Designing a minibinder for a Sphingomonas epoxide hydrolase family protein

The starting design is a helical minibinder of 66 residues. Its second and third helices lie against the target, a limonene-1,2-epoxide hydrolase family protein from Sphingomonas, touching mostly loops.

Target sequence: MGAEETVLAFVAAWNALDQERIHALMADDIFYHNMPLKPVHGREAVKAHLDGWPVDACEWAVINIATKGNVVLTERVDRFVRGEDRITVPVMGAFEVADGRIVQWRDYFDMGALKPELR

Starting binder: MTVRELLEELRRLAERLPKSPFIEYIRESLEDIAERYDDDDEDLINFLRFFISFFRSMIEEQERAQ

The two are predicted to dock like this:
């Protein structure tokens, strides 16, 4: 599966909250970085990290996508539902893919977009 | 509230949660960021308020699980 197809499948897995598929698309040594926070390294650590932030629903909308070799760049609007909270985050994502698995996942976003007064 | 005051609140909330690598990761990340921002930086204040709200939600869920 090509790099762009891998990243689109990853987004689709998140939109379906398909945890098994989400983790299957990650490399063993994945590097995950929400840029304002510290990076997380390794699939097991990423799984533990994501389990600490459970959501009820996701709607990740890819606005633009561009691919250069194994690097995939996405412009997205990611929506999450957690209890009564509704969170909308405009995100620029950079992915690196090897052998149909994500080895790098960096999300760039504005800290001010995560306001606590939203619903 | 100032960045310093919000960090203090976040620390207090973290003490009410079970120790976990995730909670420590959030707290450490936010303390590191705060070293590079003004005490009145609006974006960082909003970011801190988001995580404070999240920690409060986790405490509430923990209390309901009794």
């Amino acid at each position: 599966m090509g790099a762009e197809e891998t990243v689109l499948a990853f987004v689709a897995a998140w939109n379906a909250l398909d945890q098994e598929r989400i983790h299957a698309l990650m490399a063993d040594d994945i590097f995950y970085h929400n840029m304002p926070l510290k990076p997380v390294h390794g699939r097991e650590a990423v799984k533990a990290h994501l389990d600490g932030w459970p959501v009820d629903a996701c709607e990740w909308a890819v606005i633009n996508i561009a691919t250069k070799g194994n690097v995939v760049l996405t412009e997205r609007v990611d929506r999450f539902v957690r209890g009564e909270d509704r969170i909308t985050v405009p995100v620029m994502g950079a992915f690196e893919v090897a052998d149909g698995r994500i080895v790098q996942w960096r999300d760039y976003f504005d800290m001010g977009a995560l306001k606590p007064e939203l619903r | 509230m100032t960045v310093r005051e919000l960090l203090e609140e976040l620390r207090r909330l973290a003490e009410r949660l079970p120790k976990s690598p995730f909670i420590e990761y959030i707290r450490e990340s936010l303390e590191d960021i705060a070293e590079r921002y003004d005490d009145d930086d609006e974006d960082l204040i909003n970011f801190l308020r988001f995580f404070i709200s999240f920690f409060r939600s986790m405490i509430e869920e923990q209390e309901r699980a009794q």

Binder helix 2 runs along target L37 and K38 and reaches target H49 and W53. Helix 3 sets F47, F50 and F54 against a largely hydrophobic surface that includes target W53, I87, F109, M111 and L114. Every structure and binding outcome here is computed, and none is measured. Each candidate is compared with the baseline, the best design so far, and edits are always to the binder.

Problem: Binder Y25 packs against target L37, K38, V40 and H49, and S29 against target L37. Both hydrogen-bond to the target's K38 backbone. Is Y25H/S29M predicted to improve binding, or is it a liability?

Solution: It is a large predicted liability, and the baseline stays. The candidate has no reliable pose. Methionine lacks serine's hydroxyl and may crowd the loop, but either edit could be responsible.

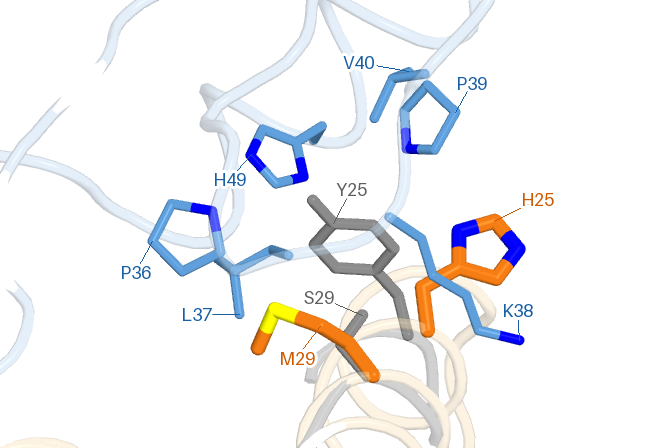
Y25H/S29M laid onto the earlier pose near target L37, K38, V40 and H49, with old side chains gray, new ones orange and target residues blue. These views use one predicted model apiece and draw its polar contacts as dashes; a bond that most other predictions lack is treated as absent in the text.

Problem: Binder F22 rests on target H49, G52 and W53, while E61 forms a salt bridge with target R82. Is predicted binding preserved in F22Y/E61A?

Solution: No, it is reduced, and both edits are dropped. The pose becomes uncertain. Alanine cannot form the salt bridge and tyrosine adds a polar hydroxyl, though their effects cannot be separated.

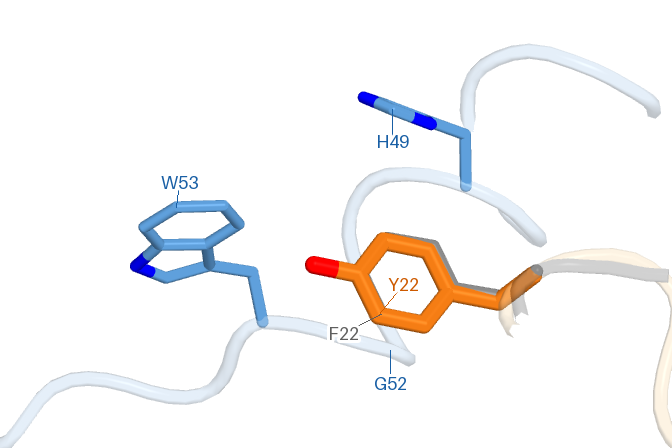
F22Y with target H49, G52 and W53.

Problem: Binder F51 only grazes target L37. Is F51Y expected to enhance or reduce affinity?

Solution: It is expected to do neither, so F51 stays. Tyrosine makes the same faint contact, and its hydroxyl apparently finds no target partner.

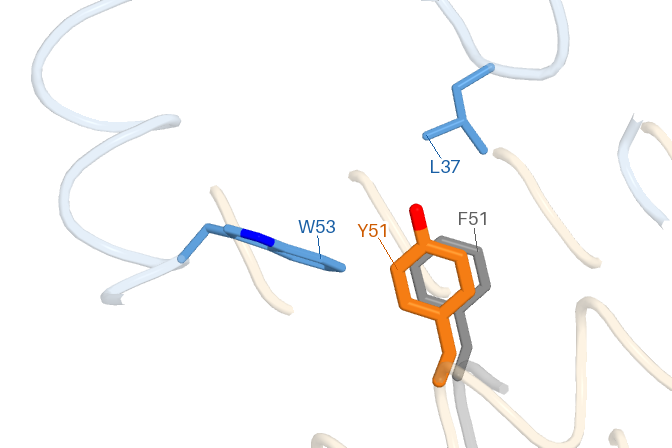
F51Y with target L37 and W53.

Problem: Binder Y25 lies across target L37, K38, V40 and H49, and S53 scarcely reaches target P116. If we swap in Y25N/S53H, does the modelled binder hold on any differently?

Solution: Yes, it is predicted to hold on far better, and this becomes the baseline. N25 keeps the hydrogen bond to the target's K38 backbone and the contact with its H49. H53 hydrogen-bonds to target D85 and packs against both it and target L118.

Elsewhere, binder I26 gains target L37 and F54 gains target I87, while R49 leaves target P116 and F50 leaves target W53. The new polar contact and shifted packing may both help, but neither edit can take the credit alone.

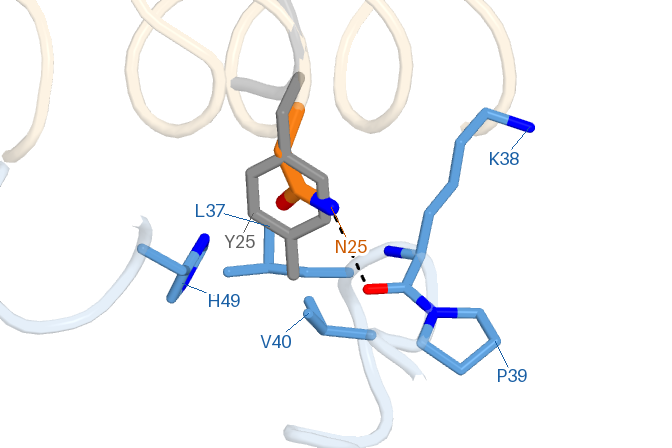
Y25N with target L37, K38, V40 and H49.

Problem: Binder S57 hydrogen-bonds to target R82. If the baseline acquires S57R, which way would predicted binding move?

Solution: Upward, most likely, and the edit is kept. Arginine forms salt bridges with target E84 and D85. A long, positive side chain probably suits this acidic loop better than a short, neutral one.

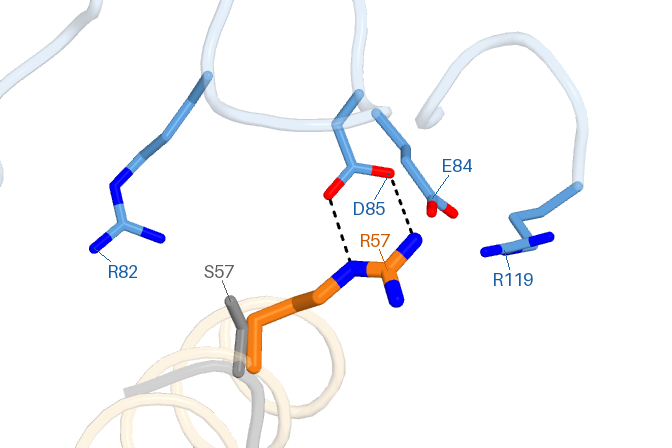
S57R with target R82, E84 and D85.

Problem: Binder L44 lightly brushes target M111. What is the expected affinity change for L44W?

Solution: A large decrease is expected, so L44 stays. Tryptophan does pack against target M111, so the contacts do not explain the loss. Its bulk may disturb the binder's own packing.

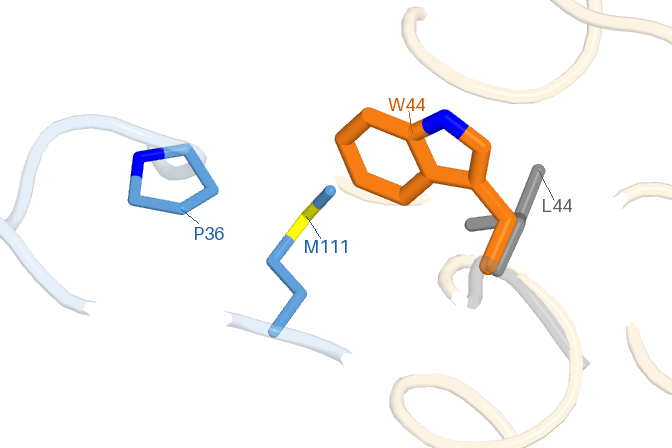
L44W with target P36 and M111.

Problem: Binder E61 pairs with the positive charge of target R82. Does E61Q improve predicted binding, or is it a liability?

Solution: It is a severe predicted liability and is discarded. Glutamine hardly meets target R82. Since it is nearly glutamate's size but uncharged, the lost salt bridge is the likely cause, consistent with the earlier candidate containing E61A.

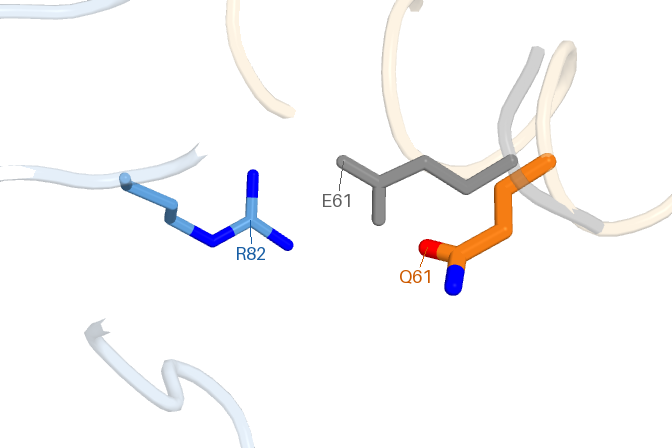
E61Q with target R82.

Problem: Binder Y37, in a loop, packs against target M111, and F51 skims target L37. Is modelled binding preserved in Y37F/F51L?

Solution: No, it is predicted to weaken, and the baseline stands. F37 still rests on target M111, but L51 has no consistent target contact. Binder F50 and F54 gain target K115 and P116, respectively. The missing hydroxyl or the missing ring could matter, and the contacts do not settle which.

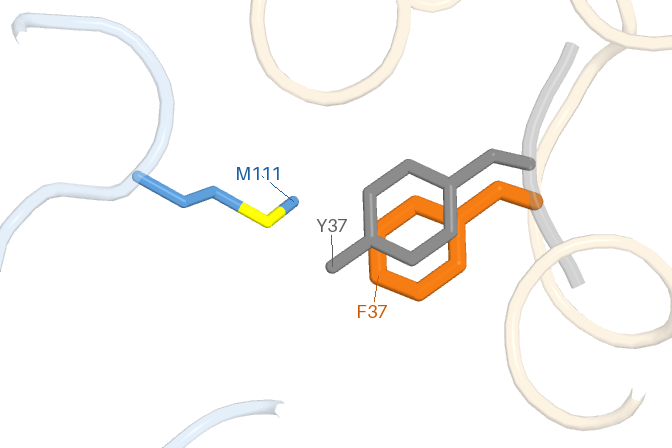
Y37F with target M111.

Problem: Binder F54 sits against target W53, D85 and I87. Is F54M expected to enhance or reduce affinity?

Solution: Neither is expected, and F54 remains. Methionine retains only target W53, which binder M58 now also touches. That added packing may offset the loss of the ring.

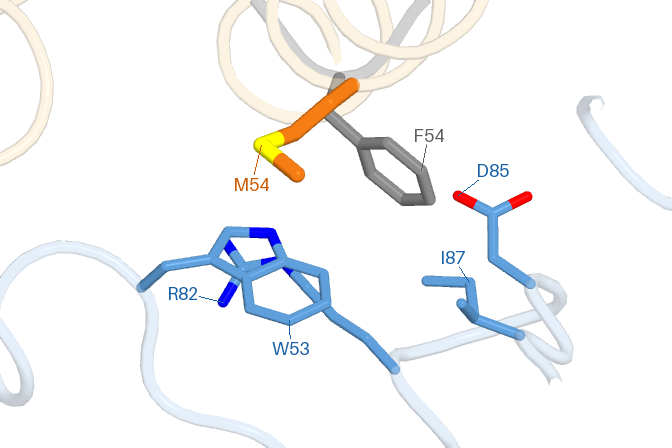
F54M with target W53, D85 and I87.

Problem: Binder D32 forms a salt bridge with target K38. With D32E swapped in, is the predicted hold any different?

Solution: Not really, so D32 stays. Glutamate makes the same bridge, suggesting that the flexible lysine accommodates either length of acid.

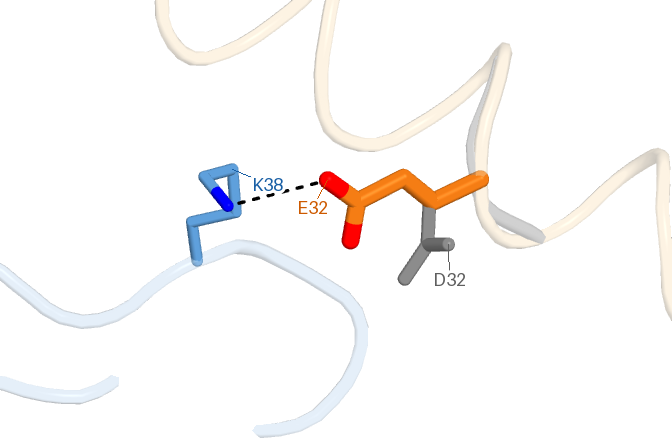
D32E with target K38.

Problem: Binder R57 bridges to target E84 and D85. Where would predicted binding go if the baseline acquired R57K?

Solution: Probably nowhere, and arginine is retained. Lysine pairs only with target D85, so a positive charge reaching that residue may be enough.

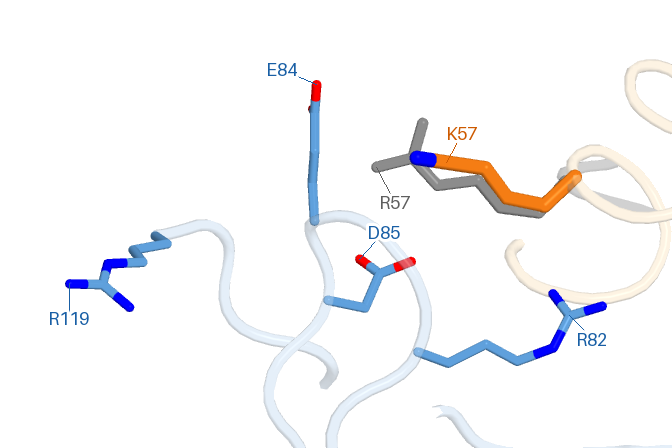
R57K with target E84 and D85.

Problem: Binder I33 packs against target P36. What affinity change is expected for I33L?

Solution: An increase is expected, and the edit joins the baseline. Leucine only grazes target P36 and M111, while binder F54 gains target P116. The local contacts do not explain the gain. Leucine's greater preference for helices, or a subtle repacking, might contribute.

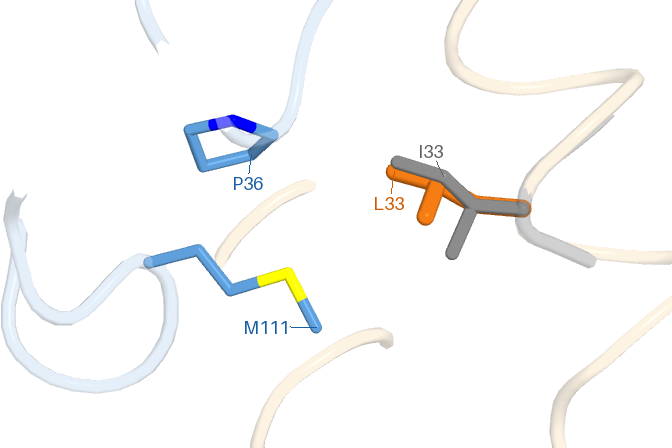
I33L with target P36 and M111.

Problem: Binder N46 rests on target G112 and hydrogen-bonds to its backbone. Is N46R a predicted improvement or a liability?

Solution: Neither; it is predicted to be neutral and is not adopted. Arginine keeps the packing without the hydrogen bond, and binder D43 gains target M111. The bond appears dispensable or readily offset.

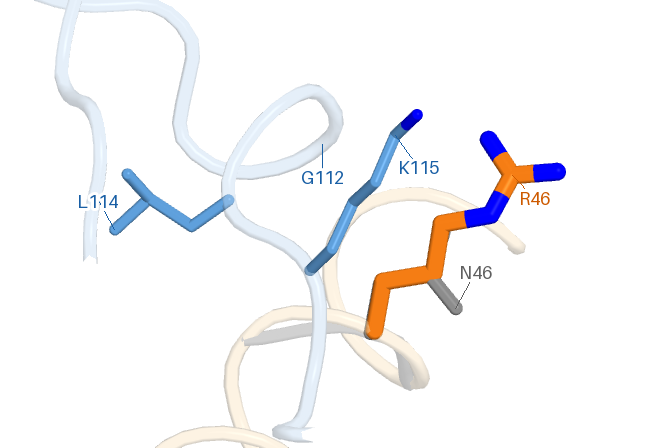
N46R with target G112, L114 and K115.

Problem: Binder F54 now touches target P116 as well as W53, D85 and I87. Is predicted binding preserved with F54M on this baseline?

Solution: Yes, essentially, and F54 again stays. Methionine keeps only target W53, while binder M58 packs there too and R57 packs against target D85. Neighbors again seem to compensate.

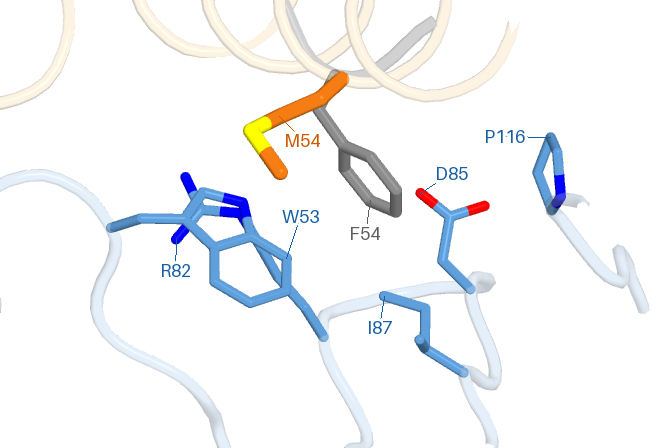
F54M with target W53, D85, I87 and P116.

Problem: Binder P21 makes faint contact with target A48 and H49. Is P21A expected to enhance or reduce affinity?

Solution: It is expected to do neither, and proline remains. Alanine just brushes target H49, so this peripheral position probably contributes little.

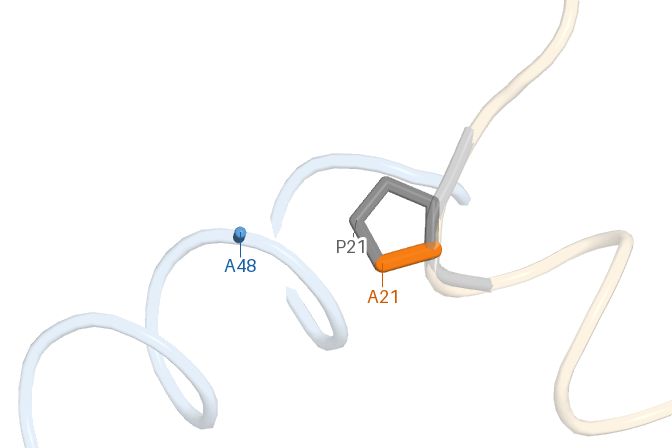
P21A with target A48.

Problem: Binder F22 covers target H49, G52 and W53. If we swap in F22G, does the modelled binder hold on any differently?

Solution: Yes, its predicted hold weakens, and F22 stays. Glycine scarcely touches target A48 and H49. Binder P21 settles onto target A48, and I26 and F51 onto target W53, but they apparently cannot replace the ring. Glycine may also loosen the helix.

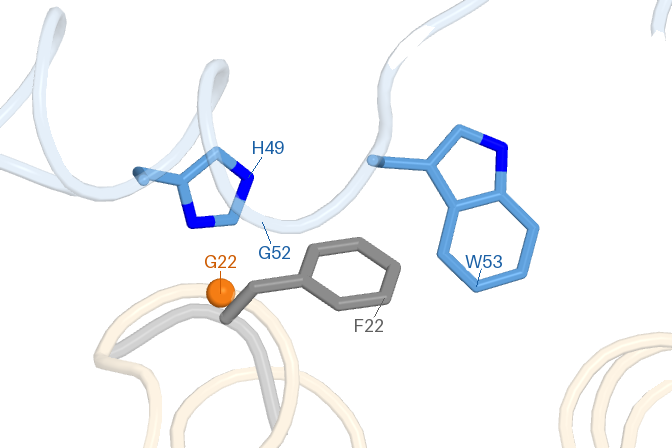
F22G with target H49, G52 and W53.

The best design overall is Y25N/I33L/S53H/S57R. It is predicted to bind far better than the start, with a confidently modelled interface.

Final binder: MTVRELLEELRRLAERLPKSPFIENIRESLEDLAERYDDDDEDLINFLRFFIHFFRRMIEEQERAQ

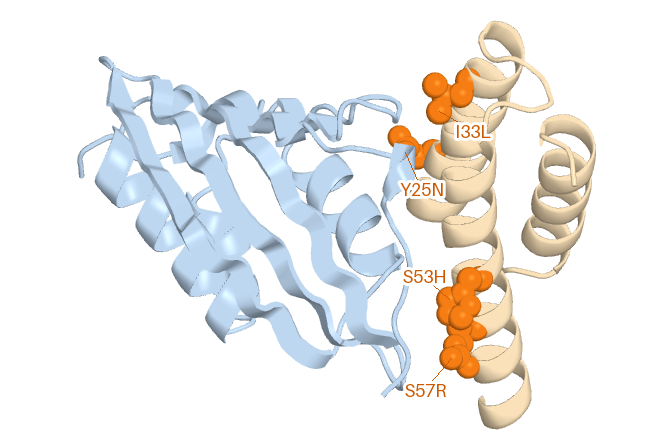
The whole final complex, with the target pale blue, the binder pale orange and the side chains that differ from the start as orange spheres.

The predictions favor a hydrophobic center bordered by matched polar groups. Binder F22 covers target H49, G52 and W53. F47 lies on target P36, L37, F109, M111 and L114, and F50 on target I87, L114, K115 and P116, though neither is tested by an edit. Binder position 54 accepts phenylalanine or methionine against target W53, and leucine is preferred to isoleucine at 33.

On helix 2, the favored design has N25 and S29 hydrogen-bonding to the target's K38 backbone, with either acid at 32 meeting that lysine's charge. On helix 3, it has H53 and a positive residue at 57 facing target D85, and glutamate at 61 facing target R82.

The predictions argue against removing the charge at binder position 61, placing tryptophan at 44 or stripping the ring from 22. They also disfavor Y25H/S29M, F22Y/E61A and Y37F/F51L as pairs.